The target is 50S ribosomal protein L30e from the DPANN group of archaea, a component of the large ribosomal subunit. The site spans helices and nearby loops, mixing charged residues with hydrophobic ones.

Target sequence: MAKKVEIGKEVTEIKKAIEVGKIVIGTQRTLKSLKLGRLKKIFLANNCPQRTKDDIEYYSKIANVEVVNLEEPNEELGTICKKQFSISVLSIPKEE

Starting antibody Fv: VH: QVQLQESGPGLVKPSQTLSLTCSFSGFPLPASKLSFGWIRQPSGKGLEWLAYIRRDEKKHYNPSLKSRLTISKDTSKNQVSLKITSVTAADTAVYFCARRRFRAFAYWGQGTLVTVSS VL: DIQMTQSTSSLSASVGDRVTITCRASQRIFDYLAWYQQKPGKAVKLLIYYADLLRSGVPSRFSGSGSGTDYTLTISSLQQEDFATYFCQQGATGSITFGQGTKLEIK

This is the structural model for those sequences.
Amino acid sequence: MAKKVEIGKEVTEIKKAIEVGKIVIGTQRTLKSLKLGRLKKIFLANNCPQRTKDDIEYYSKIANVEVVNLEEPNEELGTICKKQFSISVLSIPKEE
Amino acid sequence: QVQLQESGPGLVKPSQTLSLTCSFSGFPLPASKLSFGWIRQPSGKGLEWLAYIRRDEKKHYNPSLKSRLTISKDTSKNQVSLKITSVTAADTAVYFCARRRFRAFAYWGQGTLVTVSS
Amino acid sequence: DIQMTQSTSSLSASVGDRVTITCRASQRIFDYLAWYQQKPGKAVKLLIYYADLLRSGVPSRFSGSGSGTDYTLTISSLQQEDFATYFCQQGATGSITFGQGTKLEIK
């Protein structure tokens, strides 16, 4: 069998979510949706503030929502999302 | 205006340690929030990645060269450095420093030639 | 280690041509791919990151496409200033590897 290195799909997932308009941008919008049980997955920038990480992790464990810590810092995520501001938190809502 | 300038010895004898410095300026972020890497190109050949240092100071090295490489960043001097121990003729190349973004290299210096010769 | 292969080392074209340059990874890299332009005496330029995102300031005639293991850089209408060597690069792991380069020459 050929040797295979495990590689995350995070950037592909984020780009797809942006294309279909199914992305939640920002800490407050993500926390609100998380508390309402509307999220499938959450992405945190490498430099996401610790208080924000703690809040997201607390509610995500209750809601059983996957949280991924990205290598990318918040200014790069802002650029990927075509925004003129830094983005520390992104999330993907559950399918309808 | 973003600037990256490599500085090196030009000529190094085999078995010696090659030391390179990159001075950077003009980025809209403090040096502590910047990630940099080093890439080299032997004459007429392709690009070979050597190392990068993340903004959190974690370091990544080309596995084929790892035991010989040391990357560091001095935020007070706005400098990134690379050392390569025990050089041979195979280390003759143009050496580039670059700002790392998007898991890629967004800004490159002009490069500095280092020749390993007796 | 992930190997990046650019099967064409040199490509000849005329101004106005549509040019494609291909790059293949030895395993899936999930769009963690960049394209660079290199000219003698000039700094290397990042053109495309994450497979298909155009860097600010790069002309819109440049585009990236592909997925999985197969990626393509396209220049929709070649200009005189586009004669250069083009490299792909993967950033999917903690290691970085470049393709061998494709030199684009004037016909």
């Amino acid at each position: 069998m050929a040797k295979k290195v495990e590689i995350g799909k995070e950037v592909t997932e984020i780009k797809k979510a942006i294309e279909v308009g199914k992305i939640v941008i920002g800490t407050q919008r993500t926390l609100k949706s998380l508390k309402l049980g509307r999220l499938k997955k959450i992405f945190l920038a490498n430099n996401c503030p610790q208080r924000t990480k703690d809040d997201i992790e607390y509610y995500s464990k209750i809601a059983n929502v996957e949280v991924v810590n990205l290598e990318e810092p918040n200014e790069e995520l802002g650029t990927i999302c075509k925004k003129q501001f830094s983005i520390s938190v992104l999330s993907i809502p559950k399918e309808e | 205006q973003v600037q990256l300038q490599e500085s090196g010895p030009g000529l190094v004898k085999p078995s010696q340690t090659l030391s390179l410095t990159c001075s950077f300026s003009g980025f809209p972020l403090p040096a502590s929030k910047l990630s940099f890497g080093w890439i080299r190109q032997p004459s007429g050949k392709g690009l070979e990645w050597l190392a990068y240092i993340r903004r959190d100071e974690k370091k990544h090295y080309n596995p084929s060269l790892k035991s010989r490489l040391t990357i560091s960043k001095d935020t007070s001097k706005n400098q990134v450095s690379l050392k390569i121990t025990s050089v041979t003729a195979a280390d003759t190349a143009v050496y580039f420093c670059a700002r790392r973004r998007f898991r890629a290299f967004a800004y490159w210096g002009q490069g500095t030639l280092v020749t390993v010769s007796s | 280690d992930i190997q990046m292969t650019q099967s064409t080392s040199s490509l000849s074209a005329s101004v106005g041509d549509r040019v494609t340059i291909t790059c293949r990874a030895s395993q899936r890299i999930f769009d963690y791919l960049a394209w660079y332009q290199q000219k003698p005496g000039k700094a290397v330029k990042l053109l495309i990151y994450y497979a298909d995102l155009l860097r600010s300031g790069v002309p819109s005639r440049f585009s990236g496409s592909g997925s999985g293991t197969d990626y393509t850089l396209t220049i929709s209408s070649l200009q005189q200033e586009d004669f250069a060597t083009y490299f792909c690069q993967q950033g999917a792991t903690g290691s970085i590897t470049f393709g061998q380069g494709t030199k684009l020459e004037i016909k």

On the target, Glu71, Glu72, Glu75 and Glu76 form an acidic stretch, Val5, Ile7, Val11 and Ile80 offer nonpolar surface, and Lys15 brings a positive charge. Binder residues are marked HC (heavy chain) or LC (light chain) and numbered sequentially along each chain; unmarked residues belong to the target. Every gain, loss or lack of change described here, like every structure, is computed rather than measured.

## Variant 1

What happens when HC R101I is combined with LC R28S, F30M and Y50F?

Prediction: Affinity is expected to fall sharply. No reliable complex emerges, so only the old contacts offer clues. LC Phe30 rests against Ile7 and Lys9, and LC Tyr50 hydrogen-bonds to Glu72, probably through the hydroxyl that phenylalanine lacks. No single mutation can be blamed.

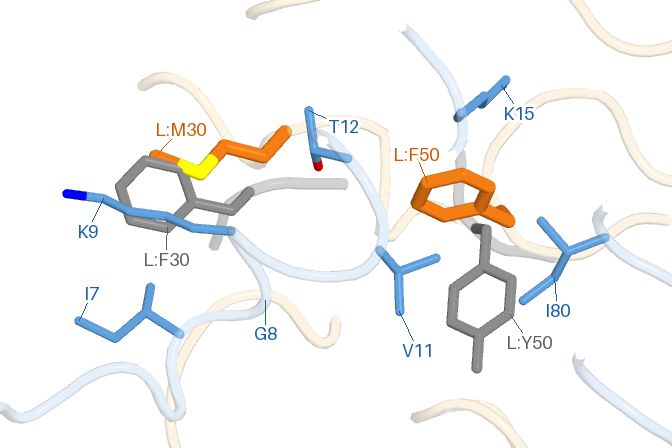
LC Y50F and F30M are shown near Ile7, Lys9, Val11 and Ile80, with old side chains gray, new ones orange and target residues blue. Here and below, any dashes link polar atoms that lie close in one sampled model; only those that persist from model to model count as bonds in the text.

## Variant 2

How does HC R54L fare?

Prediction: It is predicted to be damaging. HC Arg54, in CDR-H2, only grazes Asn46, and leucine finds no lasting partner. LC Thr93 also loses contact with Ile7. Removing positive charge near an acidic surface may contribute.

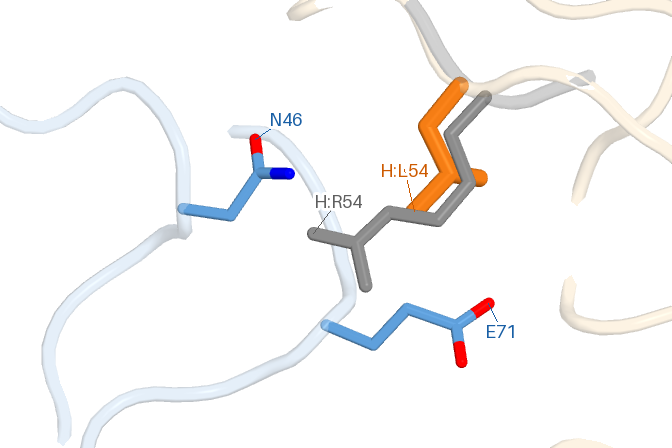
HC R54L is shown with Asn46 and Glu71.

## Variant 3

What do LC Y32W and A51E do together?

Prediction: Predicted affinity holds steady, and the starting design remains the current lead. Tryptophan trades hydrogen bonds to Glu10 and the Val11 backbone for one to the Gly8 backbone, adding packing against Gly8, Glu72 and Ile80. LC Glu51 makes no stable contact, and LC Asp31 loses its salt bridge to Lys15. Gains and losses may cancel.

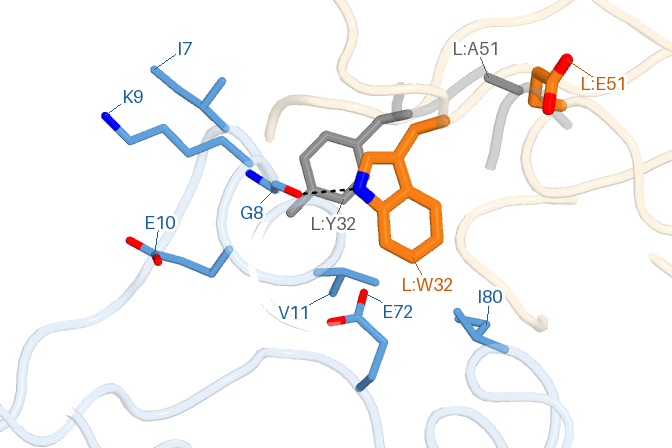
LC Y32W and A51E appear with Gly8, Glu10, Val11, Glu72 and Ile80.

## Variant 4

What is the effect of HC R55T?

Prediction: It is expected to enhance affinity, and this variant becomes the current lead. The CDR-H2 arginine gives up Pro73 and a salt bridge to Glu75, while threonine hydrogen-bonds to Asn46. HC Arg101 now pairs with Glu75 and bonds to Thr79, and HC Leu29 meets Glu75. The smaller residue may let CDR-H3 take over that glutamate.

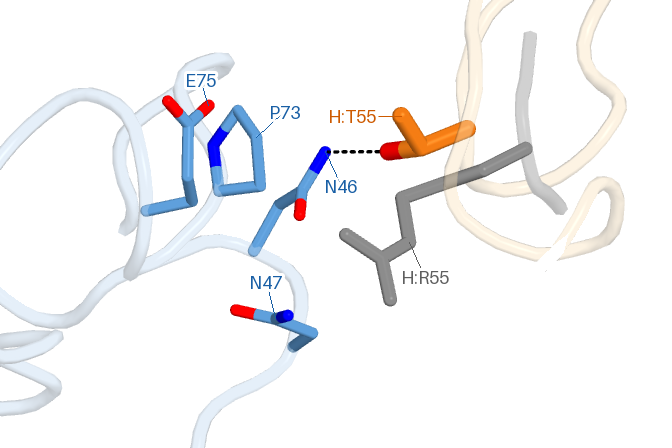
HC R55T is drawn with Asn46, Pro73 and Glu75.

## Variant 5

What follows from HC R99K, R101Y and R103N with LC Y49H?

Prediction: The set is predicted to be severely damaging, and its binding geometry is uncertain. In the current lead, HC Arg99 and HC Arg101 pair with Glu75, and HC Arg103 with Glu71 and Glu72, while LC Tyr49 merely brushes Thr79. Stripping charge from CDR-H3 is a plausible cause.

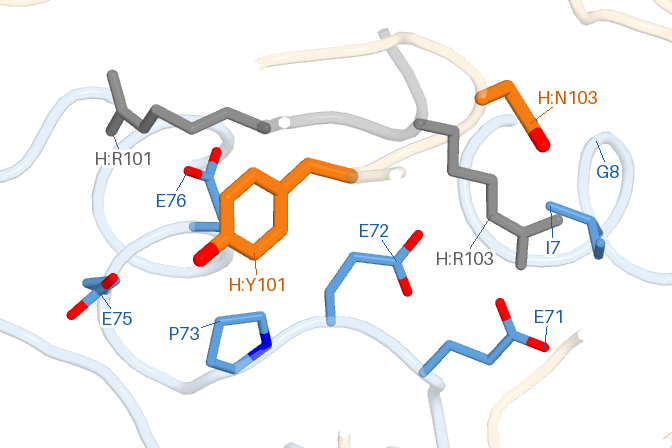
HC R101Y and R103N are shown with Glu71, Glu72, Glu75 and Glu76.

## Variant 6

How do LC L53M and T93I affect binding?

Prediction: Predicted affinity rises, and both mutations carry forward. Methionine lies against Lys15 as leucine does, and isoleucine keeps Ile7 but drops Val5. LC Asp31 gains contact with Thr12, while hydrogen bonds to Thr79 and Thr12 disappear elsewhere. A more hydrophobic neighbor may suit Ile7, but the contacts do not clearly explain the gain.

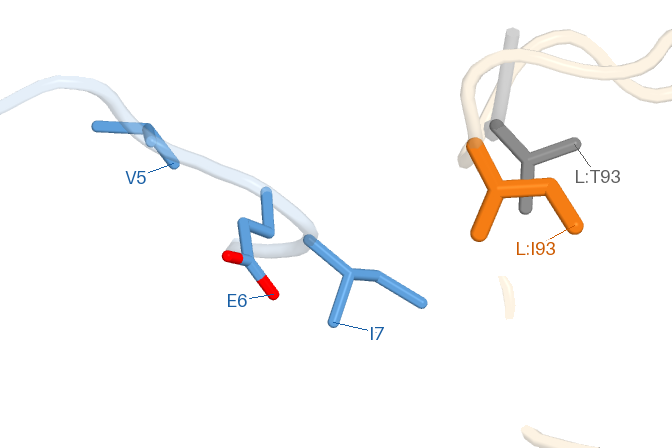
LC T93I appears beside Val5, Glu6 and Ile7.

## Variant 7

What if lysine replaces arginine in HC R54K and R101K?

Prediction: The pair is expected to reduce affinity greatly. HC Lys54 largely loses the arginine's packing against Glu71, and HC Thr55 loses its bond to Asn46. HC Lys101 still pairs with Glu75. Since charge is conserved, arginine's reach or flat guanidinium group probably matters at one or both positions.

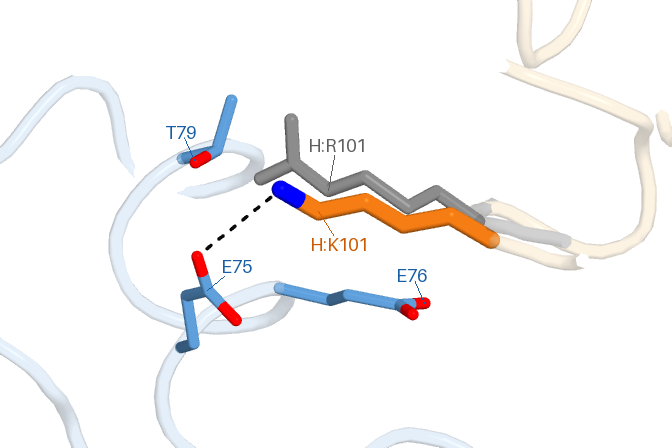
HC R101K is drawn with Glu75, Glu76 and Thr79.

## Variant 8

Does the extra methylene of LC D31E matter?

Prediction: Predicted affinity falls. The CDR-L1 aspartate touches Thr12 and forms a salt bridge with Lys15, whereas glutamate only hydrogen-bonds to Thr12. LC Tyr32 also loses its bond to Glu10. The shorter acid seems better placed for the lysine.

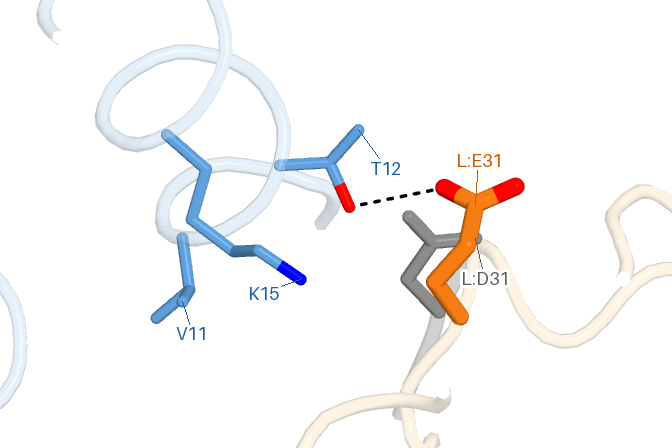
LC D31E is shown with Val11, Thr12 and Lys15.

## Variant 9

What comes of HC R103K with LC F30T, Y32F and M53Q?

Prediction: Together they are predicted to be highly damaging, and the binder cannot be placed with confidence. The original residues engage Glu71 and Glu72 (HC Arg103), Lys9 (LC Phe30), Glu10 and Val11 (LC Tyr32), and Lys15 (LC Met53). Their contributions cannot be separated.

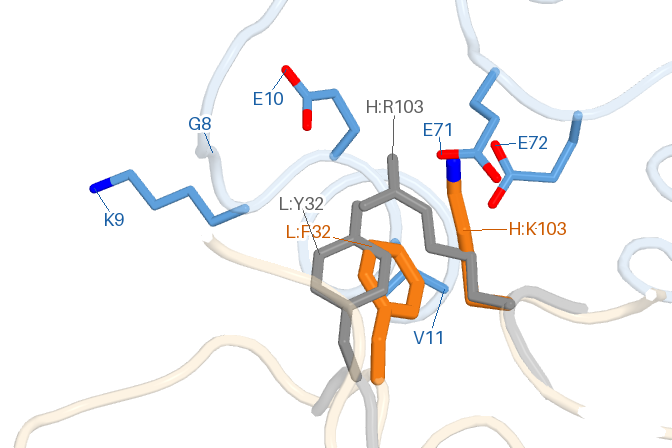
LC Y32F and HC R103K are overlaid on the earlier design's pose, near Glu10, Val11, Glu71 and Glu72.

## Variant 10

How does the binder respond to LC Y49G and M53W?

Prediction: Predicted affinity falls steeply. Tryptophan keeps Lys15 and adds Ile80, while glycine loses the tyrosine's faint contact with Thr79. HC Arg99 also loses its salt bridge to Glu75. Removing a large framework side chain may leave neighboring loops unsupported, though neither mutation is tested alone.

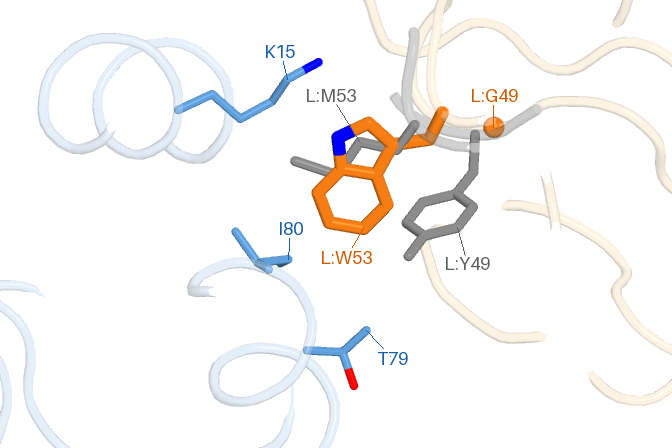
LC M53W and Y49G appear with Lys15, Thr79 and Ile80.

## Variant 11

What about HC K33E and H60F with LC F30N and Y32I?

Prediction: The combination is predicted to be advantageous and becomes the current lead. LC Asn30 exchanges packing against Lys9 for contact with Ile7 and hydrogen bonds to the Ile7 and Gly8 backbone, a natural role for an amide. LC Ile32 stays against Val11 without the tyrosine's hydrogen bonds. HC Arg103 picks up Glu10, and HC Arg101 adds Glu76 and Thr79. Neither mutated HC position contacts the target steadily, before or after, but credit belongs to the whole set.

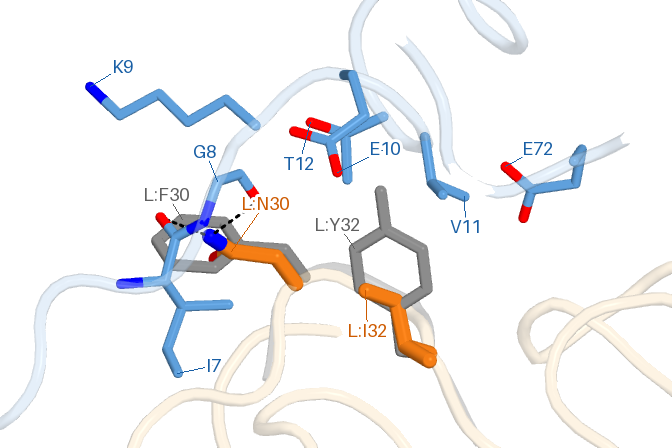
LC F30N and Y32I are drawn with Ile7, Gly8, Lys9, Glu10 and Val11.

## Variant 12

What does LC Y50R change?

Prediction: It is expected to reduce affinity. The CDR-L2 tyrosine lies against Val11 and Ile80 and hydrogen-bonds to Glu72. Arginine keeps only Val11 of these and bonds to Thr12, bringing its charge close to Lys15, where repulsion is likely. HC Arg103 also loses Glu10.

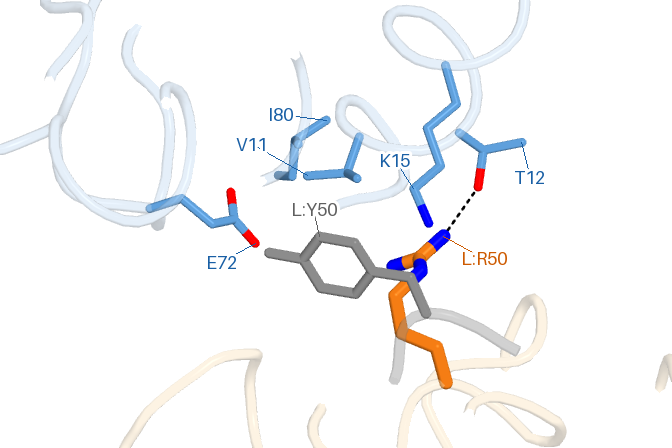
LC Y50R is shown with Val11, Thr12, Lys15, Glu72 and Ile80.

## Variant 13

How does LC A92L fare in CDR-L3?

Prediction: It is predicted to be tolerated, but is not kept. Leucine contacts Ile7 just as alanine does, and LC Gln27 loses its bond to the Val5 backbone. The extra bulk appears to add little.

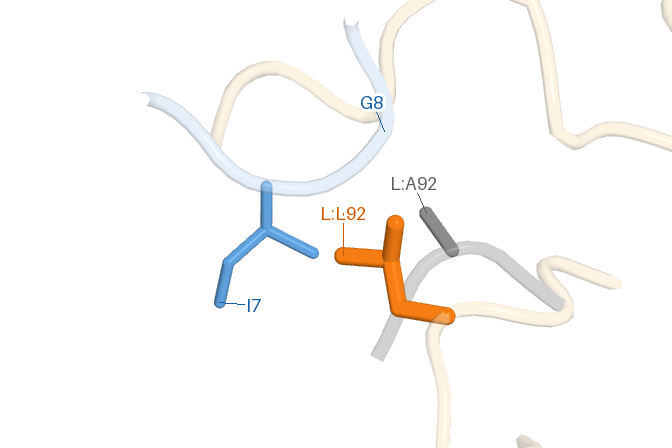
LC A92L appears beside Ile7 and Gly8.

## Variant 14

What results from HC T55Y, E57G and R101M with LC M53F?

Prediction: Predicted affinity is about unchanged, so the current lead stays. HC Met101 keeps Glu76 but loses the arginine's bonds to Glu75 and Thr79. HC Tyr55 leaves Pro73 to pack and hydrogen-bond with Asn46 and Asn47, and LC Phe53 adds Ile80, which may compensate. HC position 57 has no steady contact either way.

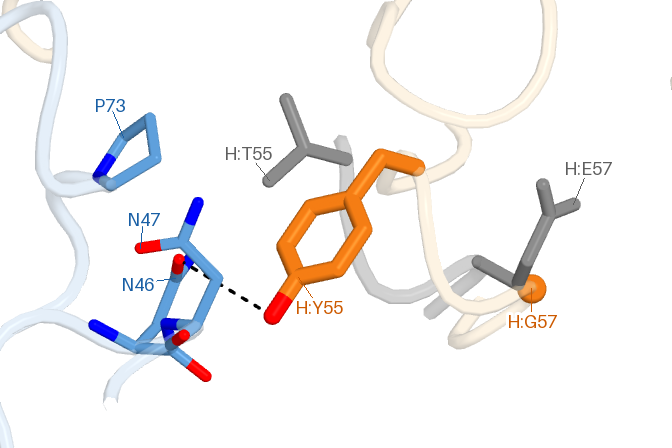
HC T55Y and E57G are drawn with Asn46, Asn47 and Pro73.

## Variant 15

Do HC T55S and LC Q27W make a difference?

Prediction: The pair is predicted to be tolerated and is not carried forward. Serine only skims Asn46 and Pro73, both partners of the threonine. Tryptophan loses the glutamine's contacts with Lys4 and the Val5 backbone. These interactions seem dispensable.

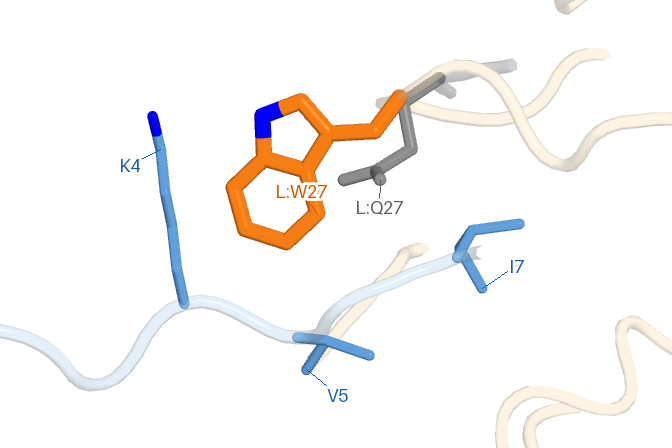
LC Q27W is shown with Lys4, Val5 and Ile7.

## Variant 16

What happens with HC R100Y and R101L plus LC D52L and I93L?

Prediction: A large drop in affinity is expected, and no dependable structure results. The mutations remove salt-bridge partners for Glu71 (HC Arg100), Glu75 (HC Arg101) and Lys15 (LC Asp52), and reshape the side chain facing Val5 and Ile7. Lost charge pairing is the likely cause.

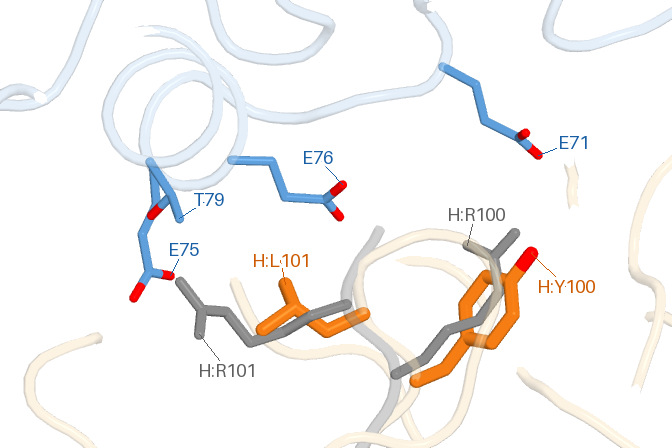
HC R101L and R100Y appear with Glu71, Glu75, Glu76 and Thr79.

## Variant 17

What does HC R101L do alone?

Prediction: It is predicted to be strongly damaging. Leucine still touches Glu76 but cannot form the salt bridge to Glu75 or the hydrogen bond to Thr79. HC Phe102 loses Ile80 and HC Arg103 loses Glu10, suggesting that the arginine also helps seat CDR-H3.

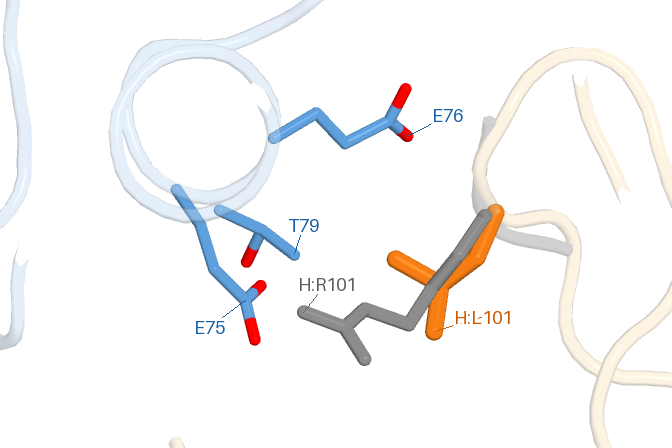
HC R101L is drawn with Glu75, Glu76 and Thr79.

## Which design comes out ahead?

Variant 11 is the overall best, with predicted binding far better than the start. It carries HC K33E, R55T and H60F, and LC F30N, Y32I, L53M and T93I.

Final sequence: VH: QVQLQESGPGLVKPSQTLSLTCSFSGFPLPASELSFGWIRQPSGKGLEWLAYIRTDEKKFYNPSLKSRLTISKDTSKNQVSLKITSVTAADTAVYFCARRRFRAFAYWGQGTLVTVSS VL: DIQMTQSTSSLSASVGDRVTITCRASQRINDILAWYQQKPGKAVKLLIYYADMLRSGVPSRFSGSGSGTDYTLTISSLQQEDFATYFCQQGAIGSITFGQGTKLEIK

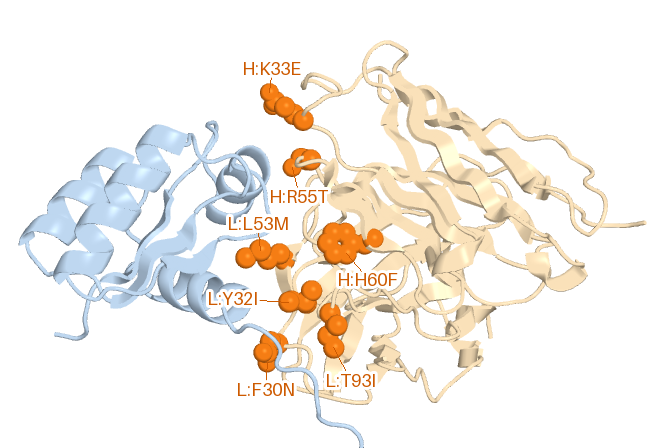
The final complex shows the target in pale blue, the binder in pale orange and side chains that differ from the start as orange spheres.

## What does this target want from a binder?

The predictions favor arginines facing the acidic stretch: HC Arg54 and HC Arg100 at Glu71, HC Arg99 and HC Arg101 at Glu75, and HC Arg103 at Glu10, Glu71 and Glu72. Among them, aromatic HC Phe102 covers Glu76, Thr79 and Ile80. A neutral, hydroxyl-bearing residue suits HC position 55, near Asn46.

On the light chain, they favor aspartates at positions 31 and 52 for Lys15, and tyrosine at 50 for Val11, Glu72 and Ile80. Nonpolar side chains at LC 32, 53, 92 and 93 and an amide at LC 30 also fit, though most of that evidence comes from combined mutations.

The predictions argue against positive charge beside Lys15, lengthening LC Asp31, and pairing glycine at LC 49 with tryptophan at LC 53. Above all, they discourage replacing the CDR-H3 arginines. Every variant that does so fares far worse, except the one carrying HC R101M, where new contacts elsewhere may cover the loss.